Researcher: The target is a PIN domain protein, and the binder is a nanobody. What surface does it cover?

Target sequence: MDREETYLLDANVFIEAARRYYAFDIAPPFWKALSEFAEKGKLISIDRVKNELLRGKDELSKWAKGSFFEWFKSTDDDFILTSYRRVIEWAENHSQFTQEAKKEFYDAENADAWLVAYALSNRNIIVTHEVYKPDVKKEIPIPNICRDFRIEYIDTFEMLRRLNFKFK

Starting nanobody: QLQLVESGGGLVQAGGSMRLSCAASGTLIIEIIGWHRQAPGKQRELVARILGDDTKYDDSVKGRFTISRDNTKNTVYLQMNSLKVEDTAVYYCAALAYPPSNPFDAQLYWGQGTQVTVSS

In silico complex, binder last:
Amino acid sequence: MDREETYLLDANVFIEAARRYYAFDIAPPFWKALSEFAEKGKLISIDRVKNELLRGKDELSKWAKGSFFEWFKSTDDDFILTSYRRVIEWAENHSQFTQEAKKEFYDAENADAWLVAYALSNRNIIVTHEVYKPDVKKEIPIPNICRDFRIEYIDTFEMLRRLNFKFK
Amino acid sequence: QLQLVESGGGLVQAGGSMRLSCAASGTLIIEIIGWHRQAPGKQRELVARILGDDTKYDDSVKGRFTISRDNTKNTVYLQMNSLKVEDTAVYYCAALAYPPSNPFDAQLYWGQGTQVTVSS
């Protein structure tokens, strides 16, 4: 089933691509490819990531409102909400992180917990530039969550390799 | 670990009725179970679900569809009345379930889907 091959993109994937790796003026084919892969069912993101991108007033926000718009999937689903509660319960019971880090993680406008909840419900592979941090206390990195929930995570470059994407 | 098998779909005239069944089997504890549907060219959307004793419906089906559960048969039903052409879709049973040994290991399971076609 291709559900395990569907990539779920974190906000930092889009932001880092636009700012550093694949700027719109340098690598337009990357942005077209994202929309084309999404049309083929290979990758998606979520509405709460969209909301983060739309706070910017730049080329990325325009692109997000355009060709990729319908591939930001809704988290307004009680199955996703139930998974979200379990991710929050995990964070509450986890001893590694400070109360301040947990409080920031619980913020409903923070997309991280919703991204993990979506992947838990739908068996997606999460795409993020965050790394696993076994000793960090002041933040809850997505890979730390993914390990405990046995969710696969990769970075953008590995995603492109798995999709056999080539420029030109 | 959890299998969901839908049945009861088929062809029906507008205004008619149909009952879908979802038989659940396996060792997992079901926390939430319900129905989604996917019409051609559209995204899968929630239709109705049961969470504990609470039921919830999409606005487009309220008053026409009823979800129910028979715990002795581990089966969930969707009674669909006053069917419209717009109800034509593949209907999927879905459940969020976890092993008794670890409630944090919850996953969403899907059935294979059953086609419902409403003709005018």
């Amino acid at each position: 089933m291709d559900r395990e091959e569907t990539y779920l993109l974190d906000a930092n994937v889009f932001i880092e691509a636009a700012r550093r790796y694949y700027a719109f003026d340098i690598a337009p084919p990357f942005w077209k490819a994202l929309s084309e892969f999404a049309e083929k069912g290979k990758l998606i993101s979520i509405d709460r990531v969209k909301n983060e991108l739309l706070r910017g007033k730049d080329e990325l926000s325009k692109w997000a409102k355009g060709s990729f718009f319908e591939w930001f999937k809704s988290t307004d689903d009680d199955f996703i909400l139930t998974s979200y509660r379990r991710v929050i319960e995990w964070a509450e019971n986890h001893s590694q992180f400070t109360q301040e880090a947990k409080k920031e993680f619980y913020d409903a406008e923070n997309a991280d917990a919703w991204l993990v909840a979506y992947a838990l419900s739908n068996r997606n592979i999460i795409v993020t530039h965050e790394v696993y941090k076994p000793d960090v206390k002041k933040e809850i990195p997505i890979p730390n969550i993914c390990r405990d929930f046995r969710i696969e995570y990769i970075d953008t470059f590995e995603m492109l390799r798995r999709l056999n994407f080539k420029f030109k | 670990q959890l299998q969901l098998v839908e049945s009861g779909g088929g062809l029906v005239q507008a205004g008619g009725s149909m009952r879908l069944s979802c038989a659940a089997s396996g060792t997992l504890i079901i926390e939430i179970i319900g129905w989604h549907r996917q019409a051609p060219g559209k995204q899968r959307e929630l239709v109705a679900r049961i969470l504990g004793d609470d039921t919830k419906y999409d606005d487009s089906v309220k008053g026409r569809f009823t979800i129910s559960r028979d715990n002795t048969k581990n089966t969930v039903y969707l009674q669909m009345n006053s069917l419209k052409v717009e109800d034509t879709a593949v209907y999927y049973c879905a459940a969020l379930a976890y092993p008794p040994s670890n409630p944090f290991d919850a996953q969403l399971y899907w059935g294979q889907g059953t086609q419902v076609t409403v003709s005018s």

Modeller: It covers a mostly helical patch, where the target's hydrophobic F79 lies beside acidic D77 and D78, with T82, R86 and E89 farther along and S121 nearby. Numbering is sequential along each chain, without an antibody scheme. All structures and binding effects here are computed, and none is measured.

Researcher: What happens with R49K, in the binder's CDR2?

Modeller: R49 rests against target D78 and F79 and forms a salt bridge with D78. The replacement is predicted to be damaging. No reliable pose emerges, so contacts cannot explain why, but keeping the positive charge is evidently not enough.

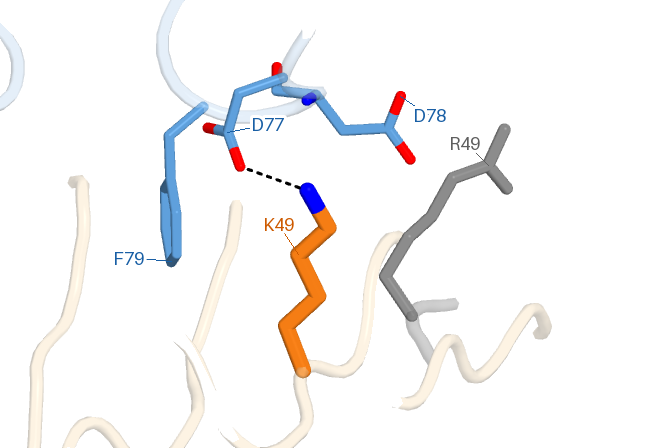
R49K is shown near target D77, D78 and F79, with the old side chain gray, the new one orange and target residues blue. Each close-up shows one of several predicted models, with close polar atoms joined by dashes; some don't hold up in repeat predictions, and the text doesn't count them.

Researcher: And K56Y, in the same loop?

Modeller: K56 also makes a salt bridge with target D78. Tyrosine here is predicted to be damaging. The candidate's placement is uncertain, though losing a positive partner for the aspartate is a plausible cause.

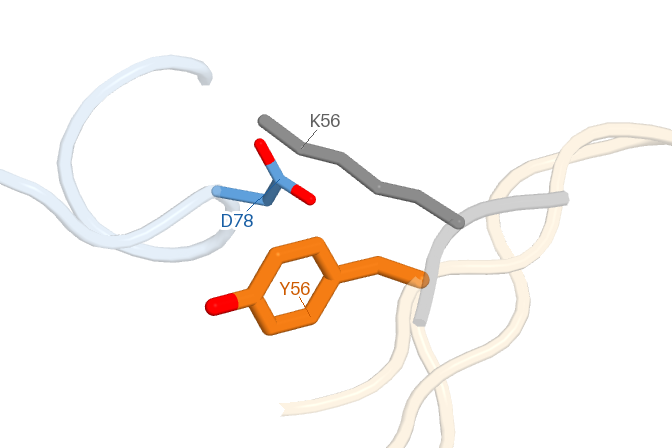
K56Y is shown beside target D78.

Researcher: How does L51G fare?

Modeller: L51, also in CDR2, only grazes target T82 and R85. Removing its side chain is predicted to be damaging. There is no dependable pose to inspect, but leucine may support the shape of a loop that glycine would loosen.

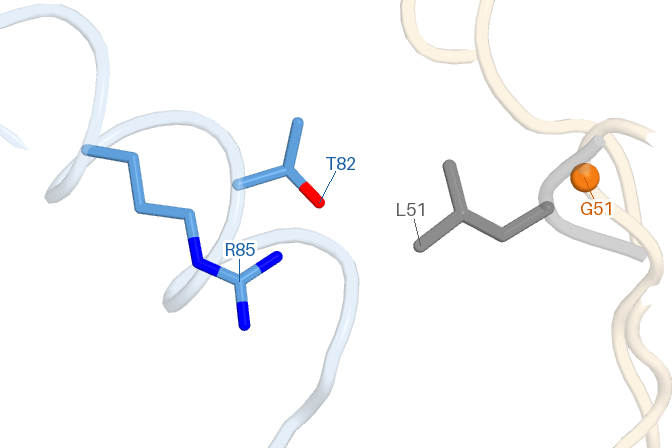
L51G is overlaid on the earlier pose, near target T82 and R85.

Researcher: What about L51V?

Modeller: This exchanges the same lightly contacting leucine for a shorter, branched hydrophobic residue. It too is predicted to be damaging, and the start remains the running best. The pose is again unresolved. Together, the two candidates suggest that leucine's particular size and shape matter.

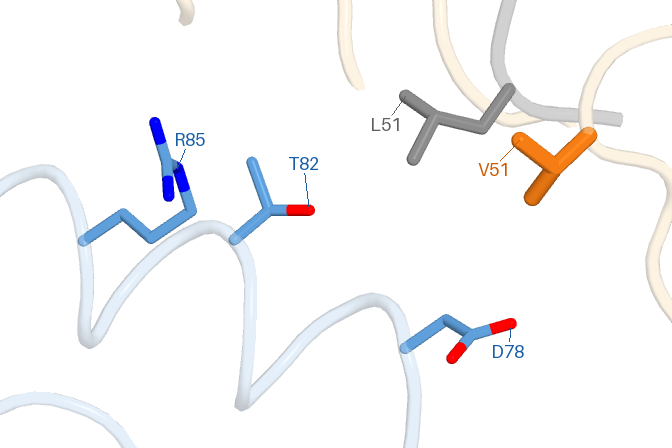
L51V appears with target D78, T82 and R85.

Researcher: What does P103Y do in CDR3?

Modeller: P103 meets target R86 through a backbone hydrogen bond. The replacement is predicted to be advantageous and enters the running best. Y103 keeps that bond, lies against R86 and E89, and hydrogen bonds to E89, while binder F104 gains contact with target W90. The benefit could come from the added contacts or from freeing the loop of proline's constraint.

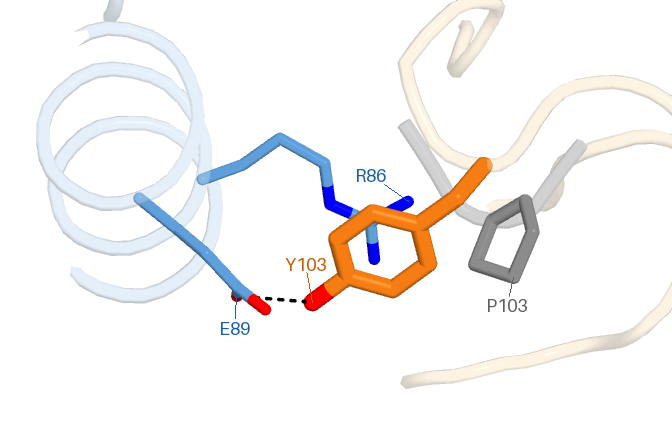
P103Y is shown with target R86 and E89.

Researcher: On that background, what about E31W in CDR1?

Modeller: E31 sits against target T82 and forms a salt bridge with R86. Tryptophan is predicted to be severely damaging. No trustworthy arrangement of the complex results. The lost charge pairing is a likely cause, perhaps compounded by the bulky ring.

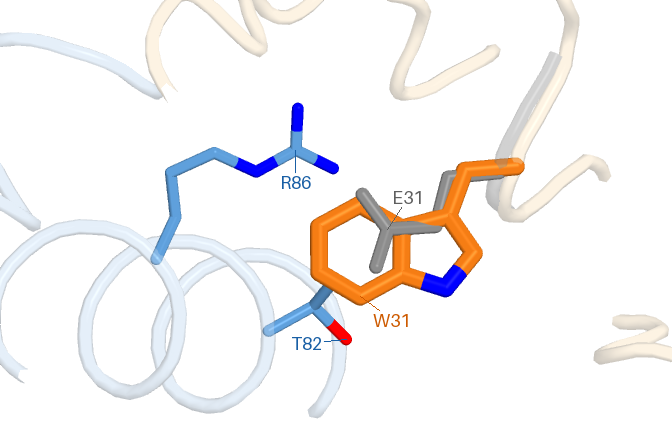
E31W is overlaid on the earlier pose, beside target T82 and R86.

Researcher: How about L108T in CDR3?

Modeller: L108 touches target F79 and S121. This candidate is predicted to be strongly advantageous, so the running best becomes P103Y+L108T. T108 stays against S121, hydrogen bonds to the backbone of target L120, and uses its own backbone to bond with target R123. Binder Y103 adds a hydrogen bond to target R86, while binder R49 and A106 lose their packing against F79 and R86, respectively. A small side chain with a hydroxyl probably suits this spot because the target offers backbone groups that leucine's side chain cannot bond to.

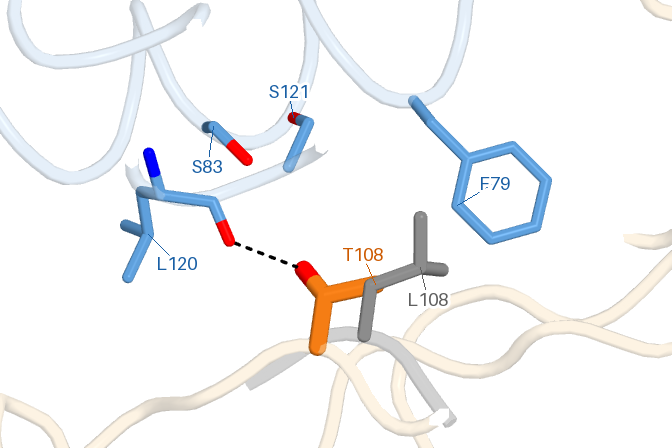
L108T appears among target F79, S83, L120 and S121.

Researcher: And next door, Q107W?

Modeller: In the running best, Q107 only brushes target L120, R123 and R150. The prediction is that tryptophan is highly damaging. The binder has no well-defined placement, so the cause is unclear, although a broad, rigid ring may not fit here.

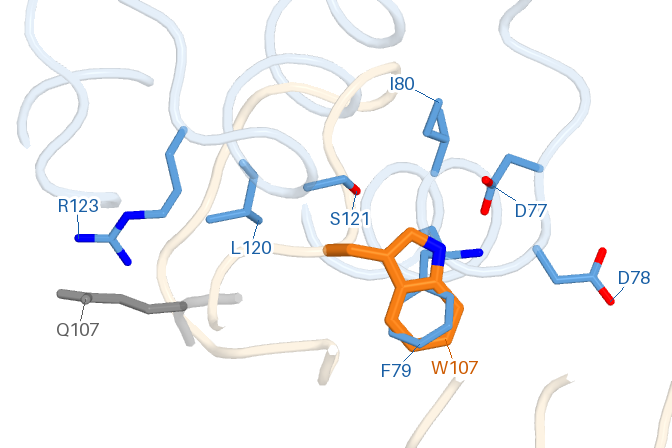
Q107W is overlaid on the earlier pose, with target residues including F79, L120, S121 and R123.

Researcher: What comes of E31Y?

Modeller: E31 still contacts target T82 and pairs with R86. Tyrosine is predicted to be very damaging. The binder adopts a different pose, in which Y31 has no consistent target contact. As with tryptophan, an aromatic ring seems unable to stand in for the negative charge.

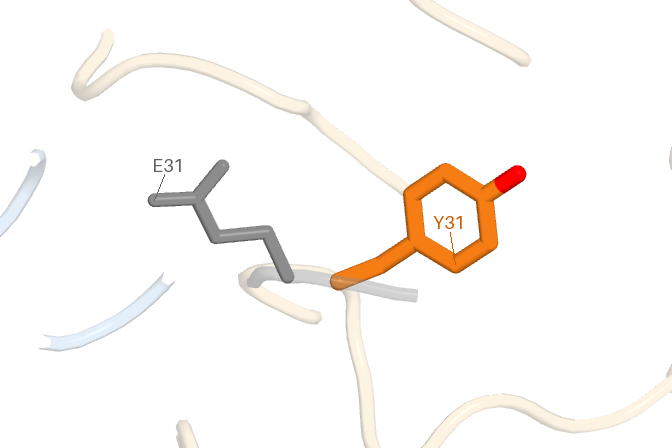
E31Y is shown with the binders superimposed and no target residue drawn.

Researcher: What about Y103I?

Modeller: Y103 lies against target R86 and E89 and hydrogen bonds to both, besides its backbone bond to R86. Isoleucine is predicted to be tolerated, with essentially no change, and the running best keeps tyrosine. I103 retains only the backbone bond, and binder R44 comes near the similarly charged target R3. Tyrosine's side-chain contacts therefore look dispensable, and the earlier gain may owe more to replacing proline.

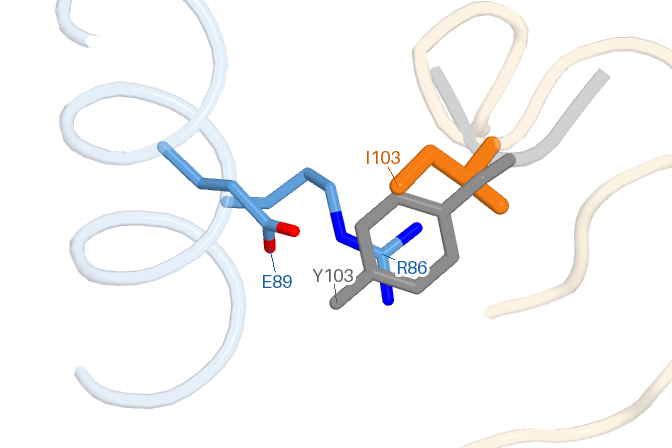
Y103I is shown with target R86 and E89.

Researcher: How does Y98R fare, also in CDR3?

Modeller: Y98 leans on target R86. Putting arginine there is predicted to be damaging. R98 places a positive charge close to R86, so repulsion is a likely reason. Elsewhere, binder F104 trades target N93 for F149, binder T108 loses its bond to the L120 backbone, and binder W110 loses contact with target R123.

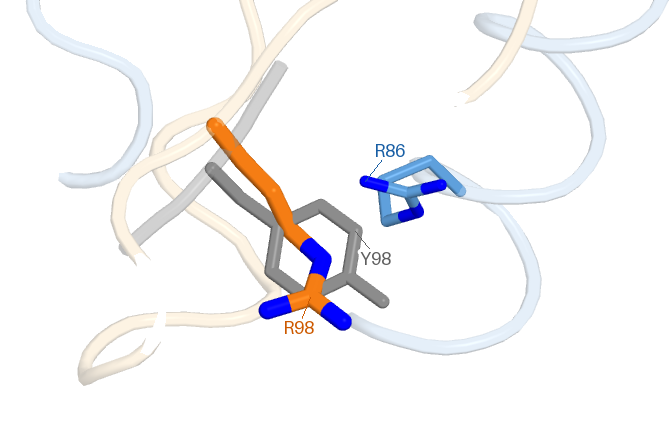
Y98R appears beside target R86.

Researcher: What does E31W do now that T108 is present?

Modeller: E31 has the same target partners, T82 and R86. Once more, tryptophan is predicted to be severely damaging. No credible pose results, which suggests that the gain at binder position 108 cannot make up for losing this glutamate.

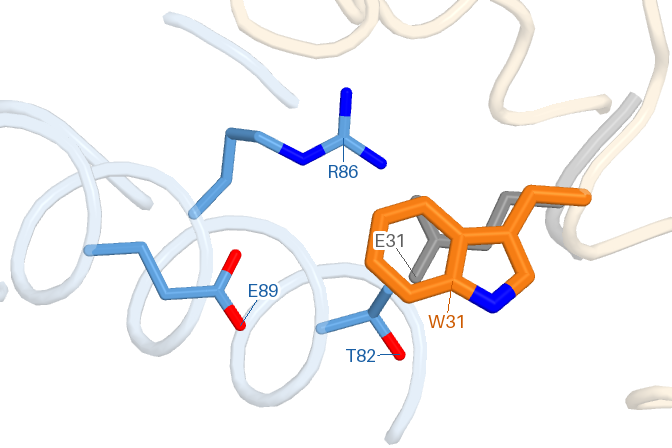
E31W is overlaid on the earlier pose, near target T82, R86 and E89.

Researcher: And R49S?

Modeller: R49 now rests against target D78 and keeps its salt bridge there. Serine is predicted to be tolerated, leaving things about level, and R49 stays in the running best. S49 only skims D78 and F79. Binder K56 gains packing against D78 and binder E31 gains a salt bridge to target R85, while binder L96 reaches target L120. These may offset the losses, which include binder H36's bond to target D77 and binder L46's contact with D78. The contacts do not explain why lysine fares worse, and that comparison uses a different background.

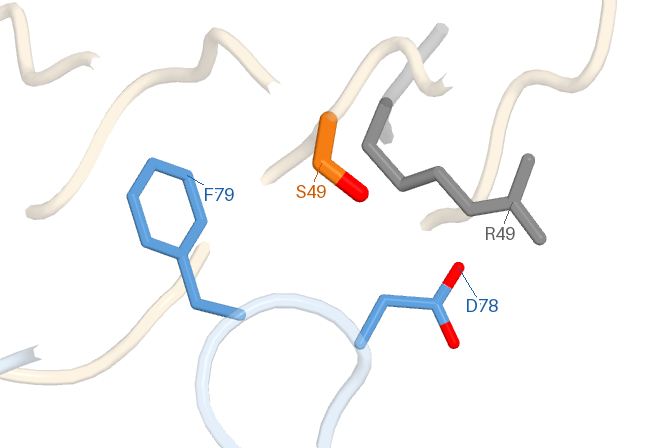
R49S is shown with target D78 and F79.

Researcher: What happens with Q107R?

Modeller: Q107 has just its glancing contacts with target L120, R123 and R150. Arginine is predicted to be advantageous and joins the running best. R107 lies against L120 and hydrogen bonds to the backbone of target F149, despite the nearby positive R150. Binder L96 and T108 gain contact with target F79, and T108 now bonds to the L120 backbone through its own backbone instead of its side chain. Binder E31 and F104 lose their packing against target T82 and N93, respectively. A long, flexible hydrogen-bond donor may reach partners that glutamine cannot, while fitting where tryptophan does not.

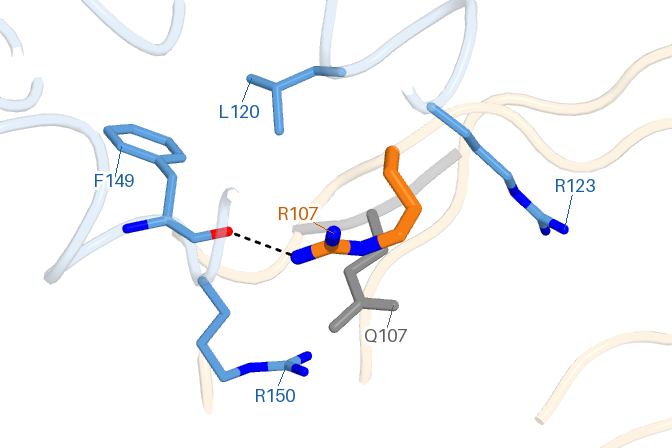
Q107R appears among target L120, R123, F149 and R150.

Researcher: What about T108L on this background?

Modeller: T108 touches target F79 and S121 and shares that backbone bond with L120. Restoring leucine is predicted to be strongly damaging, so threonine stays. L108 still touches F79 and S121 but lacks the bond. Binder R107 loses its contact with L120 and approaches positive target R123. Binder L96 loses F79 and Y103 loses a hydrogen bond to R86, although binder E31 and R49 regain some packing. Since the missing L120 bond runs between backbones, threonine's value may lie in letting the loop settle closely as much as in its hydroxyl.

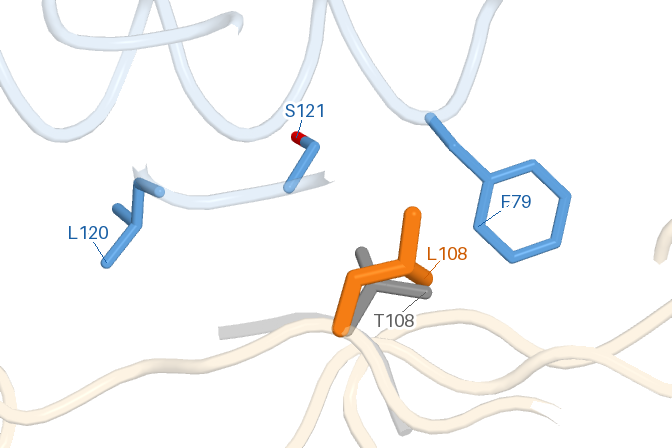
T108L is shown with target F79, L120 and S121.

Researcher: Which design is best overall?

Modeller: It is P103Y+Q107R+L108T, which is predicted to be strongly advantageous over the start and has a confidently modelled interface.

Final nanobody: QLQLVESGGGLVQAGGSMRLSCAASGTLIIEIIGWHRQAPGKQRELVARILGDDTKYDDSVKGRFTISRDNTKNTVYLQMNSLKVEDTAVYYCAALAYPPSNYFDARTYWGQGTQVTVSS

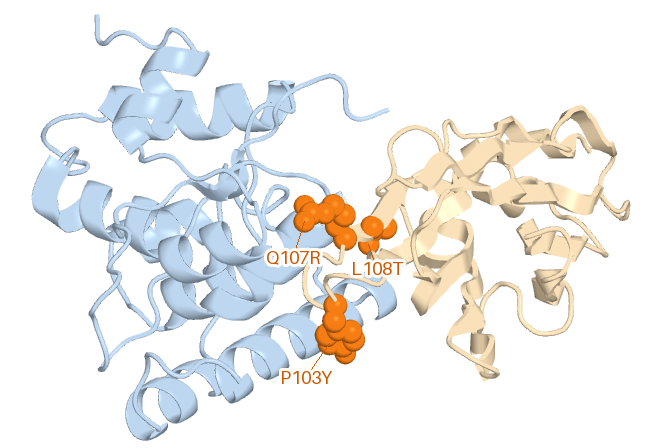
The whole final complex shows the target in pale blue and the binder in pale orange, with side chains that differ from the start as orange spheres.

Researcher: What does this target want from a binder?

Modeller: The predictions favor complementary charges around a covered hydrophobic center. Binder position 31 favors an acid facing target R86, and position 56 a positive side chain facing target D78. Binder I32, H36, L46, A94 and L96 surround target F79, although no candidate tests them.

In CDR3, the predictions favor compact threonine at 108 and long, flexible arginine at 107, both forming hydrogen bonds to the target's backbone. Position 103 accepts tyrosine or isoleucine about equally, and tyrosine is preferred to proline. In CDR2, leucine is favored at 51 despite its slight contact, and position 49 accepts arginine or serine.

The binder choices to avoid are aromatic rings at 31, tyrosine at 56, tryptophan at 107, leucine at 108, glycine or valine at 51, lysine at 49, and a positive charge at 98 beside target R86.